The target, an antitoxin SocA-like Panacea domain-containing protein (possibly just one domain of it): MARIFEVAKYITERTGEVSAMKLQKLMYYAQAWSLVWEEEPLFPEDFQAWANGPVIPTLYARHRGMFKVSSSLFDDADSESLTQAERGNVDKVLAFYGDKTAQWLSNLTHQENPWLEARQGLPVGASSEAIIPQAALHEYYSSL

The starting design, a 64-residue minibinder: MALLYRQIKTNFYMRKQGLKGTKEYKELVKAANKEAEKVFKAKGIKSGTLEESDIDDIFAHLFQ

Co-folded model of the target and the binder:
Amino acid sequence: MARIFEVAKYITERTGEVSAMKLQKLMYYAQAWSLVWEEEPLFPEDFQAWANGPVIPTLYARHRGMFKVSSSLFDDADSESLTQAERGNVDKVLAFYGDKTAQWLSNLTHQENPWLEARQGLPVGASSEAIIPQAALHEYYSSL
Amino acid sequence: MALLYRQIKTNFYMRKQGLKGTKEYKELVKAANKEAEKVFKAKGIKSGTLEESDIDDIFAHLFQ
Repeated sequence: MARIFEVAKYITERTGEVSAMKLQKLMYYAQAWSLVWEEEPLFPEDFQAWANGPVIPTLYARHRGMFKVSSSLFDDADSESLTQAERGNVDKVLAFYGDKTAQWLSNLTHQENPWLEARQGLPVGASSEAIIPQAALHEYYSSL
Repeated sequence: MALLYRQIKTNFYMRKQGLKGTKEYKELVKAANKEAEKVFKAKGIKSGTLEESDIDDIFAHLFQ
């Protein structure tokens, strides 16, 4: 099972039903802060710099056509595969970001270098599949 | 449908100033969410359970 679905299962078990866009942003910050705290990505899948913020395309394919998702969308995944350290780090991300709206989180990503630099000056709303490098995540979020 | 939807969003944001925490705000949000359910259905999108706190995300989603 792909690592992103194990992490998404864990997150949705904690949040309950959550908008798919908010899930994508919570996944983004979980990855970013794992790179800062552990010097390791939480998962190998890349974010792309889509118009409305960072998106994992394979996660998008799972929730396409849905406004909200729940842990039942990820019943094929095992959240117990996360280590105690990984769960603790995700819990910290949820404590800080979890009460924000998807729109609030999306707007935050639009002000931060990893998404901005991957967009390379594209017009607002332009489509892009540009990858947000893990190195850019590490560099930026380490500096906060 | 698109014009009606944009009018609902504009009316909601213009009216919500000063109403947060009131019965009128709750009624405004409920009405907007019912209209949003219709738009989600017309677009073939599974809405899930729409709560009052979802209103901003609903509007953001429907403009994507």

The site includes the target's G65–K68 loop, the nearby E17, S19, M21 and N52, and the start of a helix around A102 and Q103. Binder residues F40, I45, L50, D57, I58 and H61 gather around target F67, while binder D54 forms a salt bridge with target K68.

All structures and effects on binding here are computed, not measured. Each mutant is made from and compared with the parent, the best design so far.

What do G44Y, K46N and H61L do together? Binder G44 grazes target G65, K46 makes backbone hydrogen bonds to target G65 and F67, and H61 rests on target F67.

The combination is predicted to be very harmful, leaving no reliable bound arrangement. Losing a flexible glycine may strain the binder's loop, but no replacement can be blamed individually.

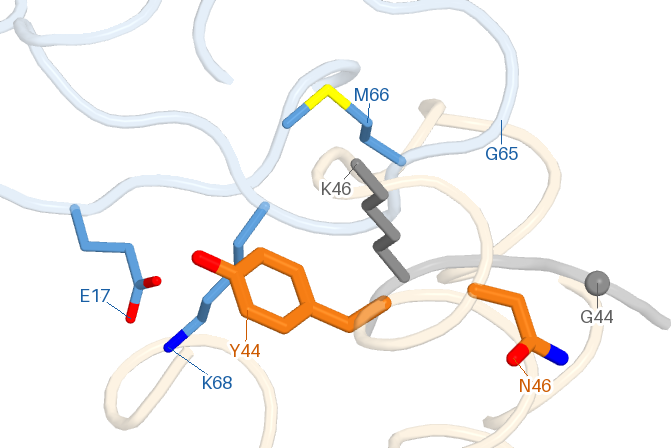
K46N and G44Y are overlaid on the parent's pose near target G65 and M66, with old side chains gray, new ones orange and target residues blue. These views use one predicted model apiece and draw its polar contacts as dashes; the text follows the consensus of the predictions, so the two can differ.

How does a mutant with I45F, K46W and Q64E fare? The binder's I45 and K46 lie along target G65–F67, and its terminal Q64 brushes target N52.

The calculation strongly disfavors it and cannot place the binder with confidence. Adjacent aromatic rings might crowd the pairing of the two loops.

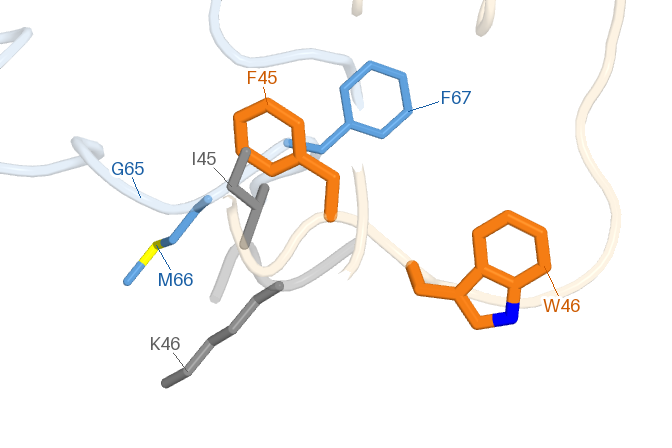
I45F and K46W are shown with target G65, M66 and F67.

What about D57Y alone? This aspartate in the binder's third helix touches target F67, T101 and A102, and hydrogen-bonds to the backbone of A102 and Q103.

Tyrosine is predicted to be severely damaging, and no dependable complex emerges. Backbone NH groups at the start of a helix welcome a small carboxylate, which a bulky neutral ring probably cannot imitate.

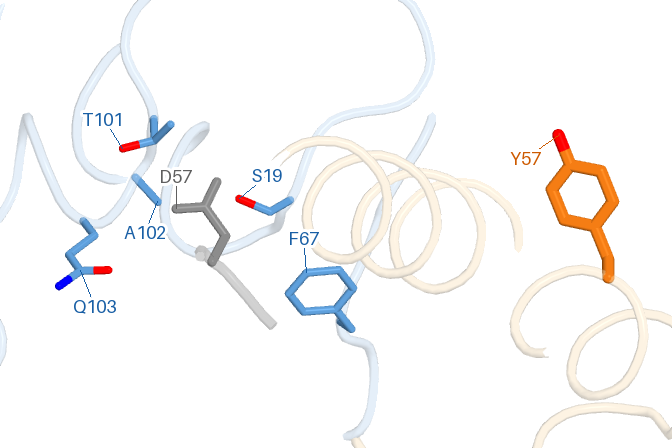
D57Y is overlaid on the parent's pose beside target F67, A102 and Q103.

In the binder's second helix, F40 leans on target F67. What follows from F40M?

In this parent it is strongly disfavored, and the binder's position becomes uncertain. The interface at this stage may depend on contact between the two rings.

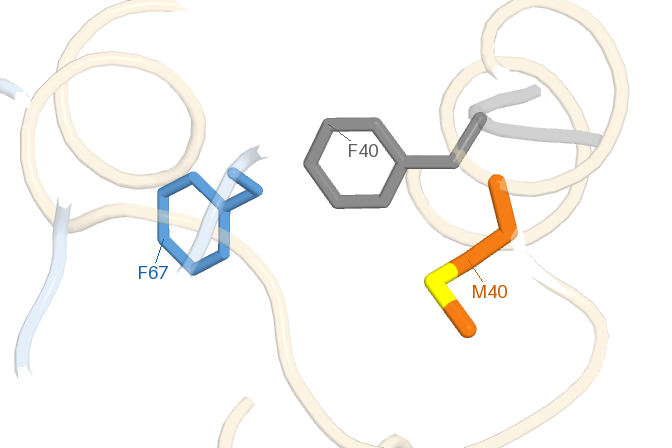
F40M is overlaid on the parent's pose next to target F67.

What does D57F do where the binder's aspartate bonds to the backbone of target A102 and Q103?

The prediction is that it does great harm, with no convincing fit. Phenylalanine's side chain cannot accept those hydrogen bonds, which likely explains the loss.

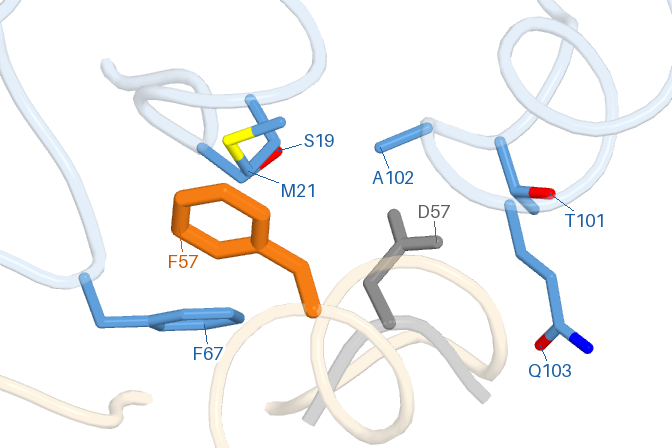
D57F is overlaid on the parent's pose among target F67, A102 and Q103.

Binder loop residue S47 only skims target F67 and K68. How does S47P turn out?

Proline is predicted to be highly damaging, and the docking is unresolved. It restricts the backbone and removes an NH, so it may distort the neighboring bonds from binder K46 to the target.

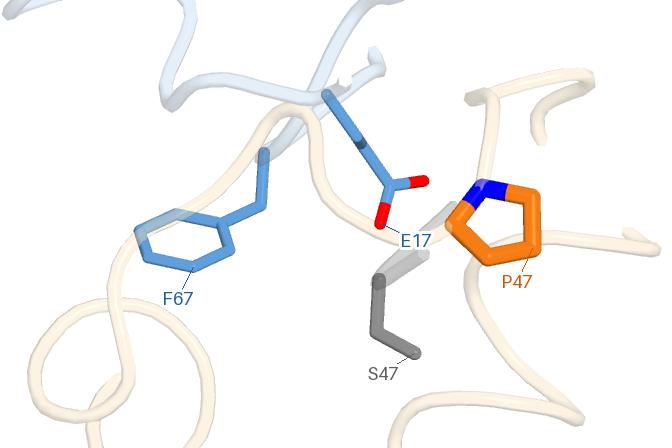
S47P is overlaid on the parent's pose near target E17 and F67.

What happens with K46E, T49S and H61F? Binder K46 bonds through its backbone to target G65 and F67, T49 does so to target E17 and K68, and H61 contacts target F67.

This mutant is strongly favored by the calculation and becomes the parent. E46 and S49 keep the backbone bonds, F61 reaches target M21 as well as F67, and binder D54 now nestles against target K68. A more hydrophobic ring plausibly suits M21 and F67, though the gain belongs to the three replacements jointly.

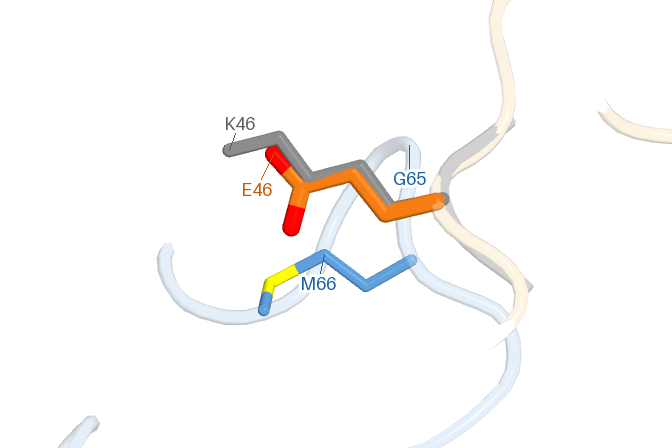
K46E is shown with target G65 and M66.

How do F40H, L50I and D57H compare? All three original residues touch target F67, and D57 now hydrogen-bonds to target S19 as well as A102 and Q103.

Together they are predicted to be very harmful, yielding no trustworthy complex. Losing the aspartate could suffice, although the other replacements may contribute.

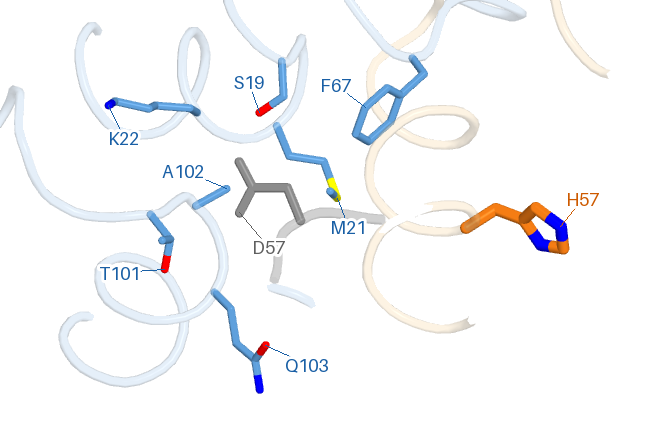
D57H is overlaid on the parent's pose near target S19, F67, A102 and Q103.

And D57W, in place of the binder aspartate that links target S19, A102 and Q103?

Tryptophan is heavily disfavored, with no settled placement. Its large ring probably fits poorly where a compact hydrogen-bond acceptor sat.

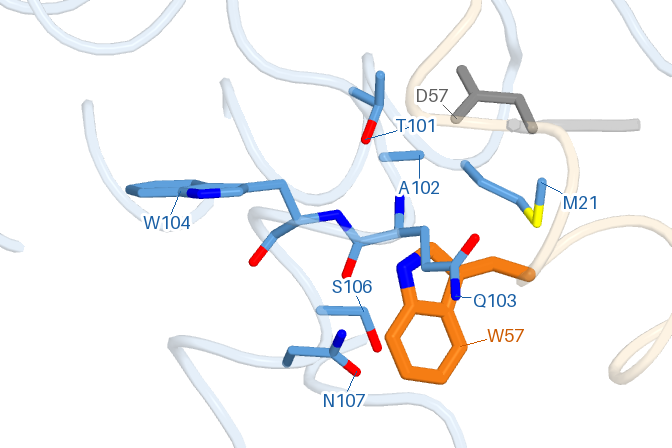
D57W is overlaid on the parent's pose by target M21, A102, Q103 and S106.

A60, in the binder's third helix, touches target Q103. What is the effect of A60M?

It is predicted to be helpful and is carried forward into the parent. M60 keeps that contact and adds target M21, N52, A102 and S106. The long, flexible side chain appears to fill space that alanine leaves empty.

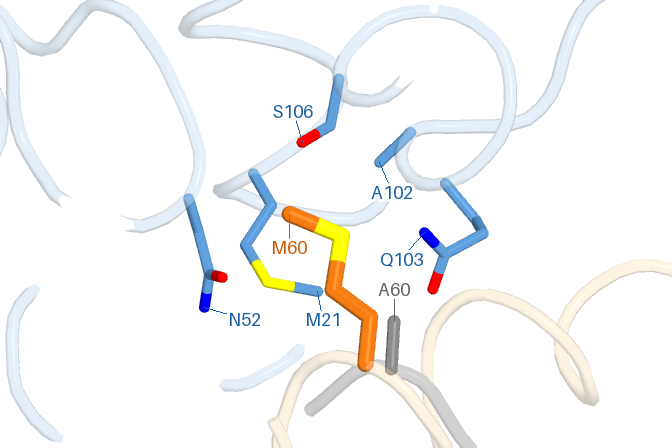
A60M is shown amid target M21, N52, A102, Q103 and S106.

What if D57S puts a small polar residue where the binder meets target S19, F67, A102 and Q103?

The calculation strongly disfavors it. S57 still touches target F67, but the hydrogen bonds vanish. Binder D56 shifts from target T101 to Q103, M60 loses target A102, and D54 sits less snugly on target K68. Serine seems to lack the necessary reach and charge, so excess bulk is not the only problem here.

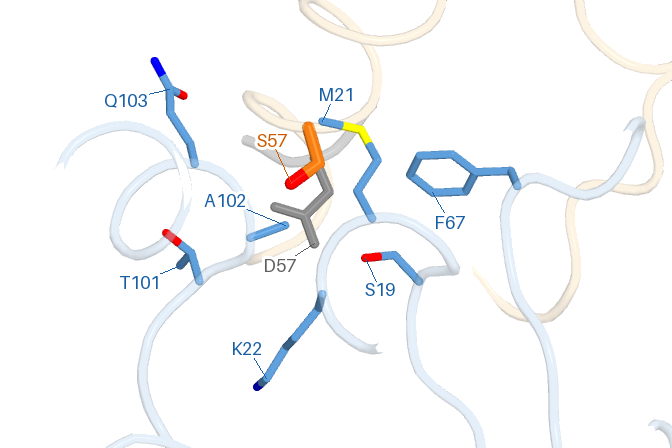
D57S is shown with target S19, F67, A102 and Q103.

How does F40M behave in the present parent, where binder F40 still lies against target F67?

This time it is predicted to be harmless, though without gain, so F40 stays. M40 keeps the contact, while target Q103 gains a contact with binder D56 and loses its hydrogen bond to binder Q64. The replacements adopted in between may have made the interface less reliant on this ring.

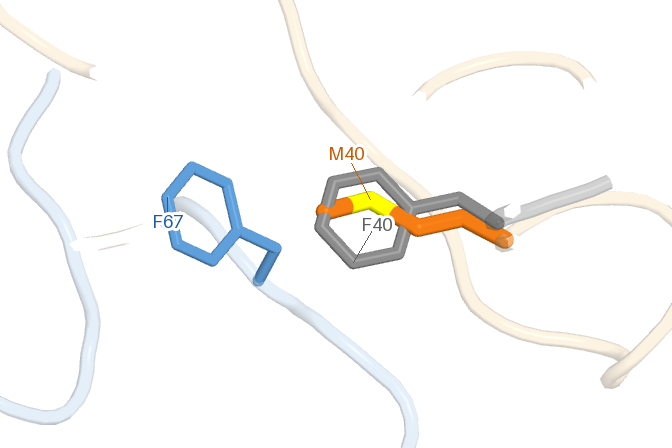
F40M is shown beside target F67.

Binder F61 sits against target M21 and F67. What does F61M change?

Methionine is predicted to be tolerated, about level with the parent, which is retained. M61 touches the same residues, suggesting that hydrophobic contact here need not be aromatic.

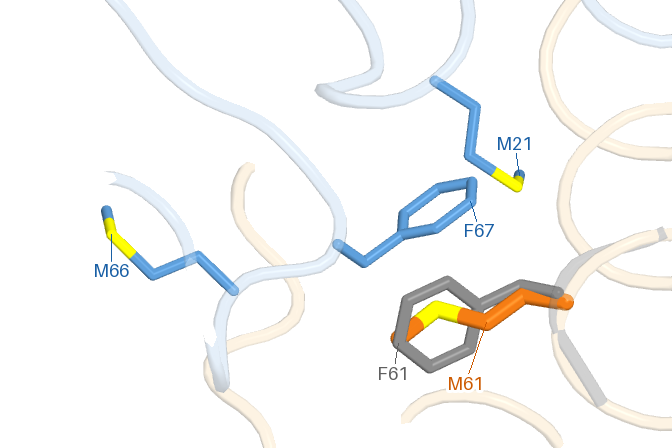
F61M is shown with target M21, M66 and F67.

What comes of D56H, D57T and Q64S? Binder D56 touches target T101, D57 bonds to target S19, A102 and Q103, and Q64 bonds to target Q103.

This set is predicted to be very damaging, and its contacts cannot be read reliably. Threonine probably shares serine's shortcomings, but its effect is not isolated.

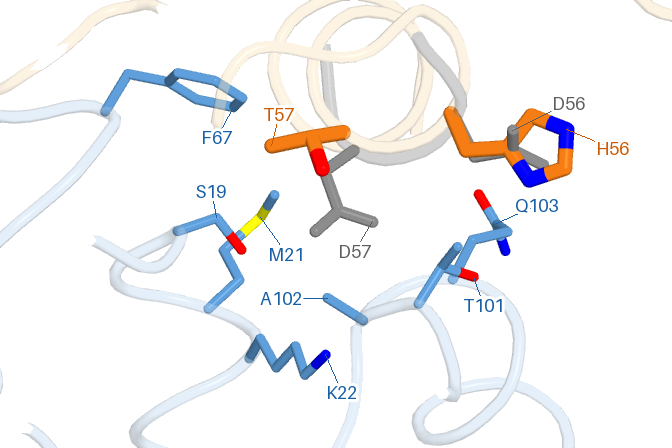
D57T and D56H are overlaid on the parent's pose near target S19, T101, A102 and Q103.

Where do K38A, D57S and M60A lead? Binder K38, in the second helix, has no lasting target contact, whereas D57 and M60 both engage target A102 and Q103.

The mutant is sharply disfavored and finds no clear seat on the target. It combines a replacement already predicted to be harmful with the reversal of a helpful one, so it says little about K38A.

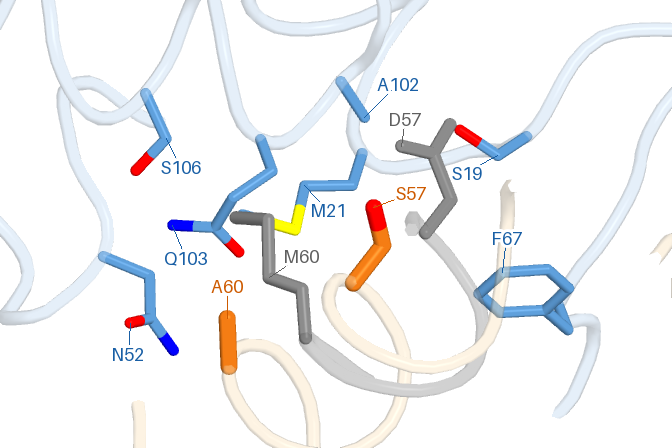
D57S and M60A are shown with target S19, M21, A102 and Q103.

What about F40Y, L50E and D57E? All three parent residues border target F67, and D57 also holds target S19, A102 and Q103.

The calculation strongly disfavors them and gives no credible complex. Glutamate keeps the charge at binder position 57 but may be too long, while L50E brings charge into a hydrophobic cluster. Neither effect can be separated from that of F40Y.

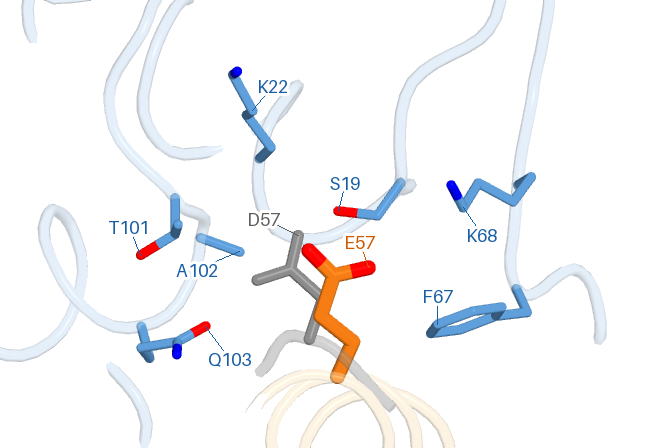
D57E is shown with target S19, F67, A102 and Q103.

How is F61Y received, adding a hydroxyl to the binder ring that contacts target M21 and F67?

It is predicted to be harmless but no better, so the parent keeps F61. Y61 preserves those contacts, presumably because the ring does the work and the hydroxyl finds room.

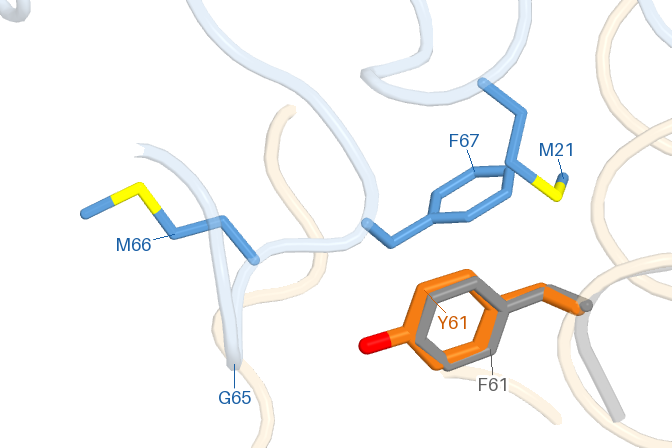
F61Y is shown with target M21, G65, M66 and F67.

What results from D57K, F61W and Q64F? Binder D57 and Q64 both hydrogen-bond to target Q103, and F61 covers target M21 and F67.

The trio is predicted to be highly damaging, with the bound geometry left in doubt. Lysine's positive charge is probably ill suited to the start of the target helix, and the larger rings may add crowding.

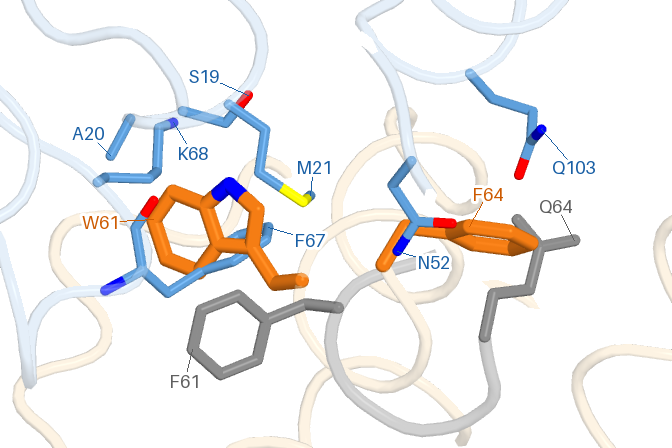
Q64F and F61W are overlaid on the parent's pose near target M21, N52, F67 and Q103.

The best design overall, strongly favored over the start by the calculation, carries K46E, T49S, A60M and H61F: MALLYRQIKTNFYMRKQGLKGTKEYKELVKAANKEAEKVFKAKGIESGSLEESDIDDIFMFLFQ

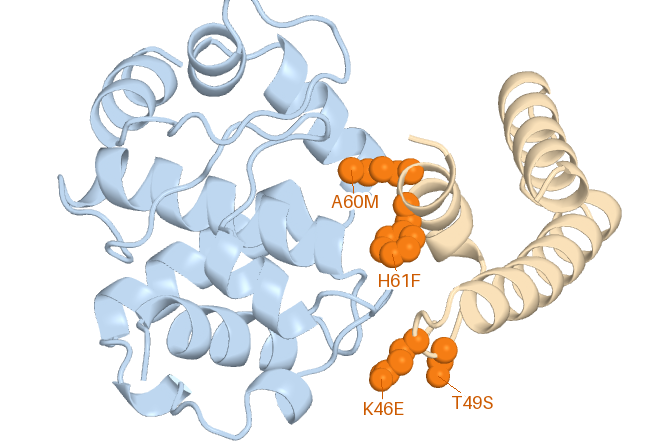
The whole final complex shows the target in pale blue and the binder in pale orange, with side chains that differ from the start as orange spheres.

For this target, the predictions favor an aspartate at binder position 57, hydrogen-bonded to target S19 and the backbone of A102 and Q103. Every mutant lacking it is strongly disfavored. They also favor a hydrophobic enclosure for target F67, built from binder F40, I45, L50, I58 and F61, with binder D54 pairing with target K68 alongside. Phenylalanine, methionine and tyrosine serve about equally at position 61, each reaching target M21, whereas methionine at 40 is tolerated only in the improved parent. At 60, methionine is preferred to alanine and extends toward target M21, N52 and S106.

Binder positions 46 and 49 hydrogen-bond through their backbones, so the shape of that loop probably matters. The predictions argue against proline at 47 and, less firmly because those replacements came in groups, against aromatic residues at 44–46 or a charge at 50.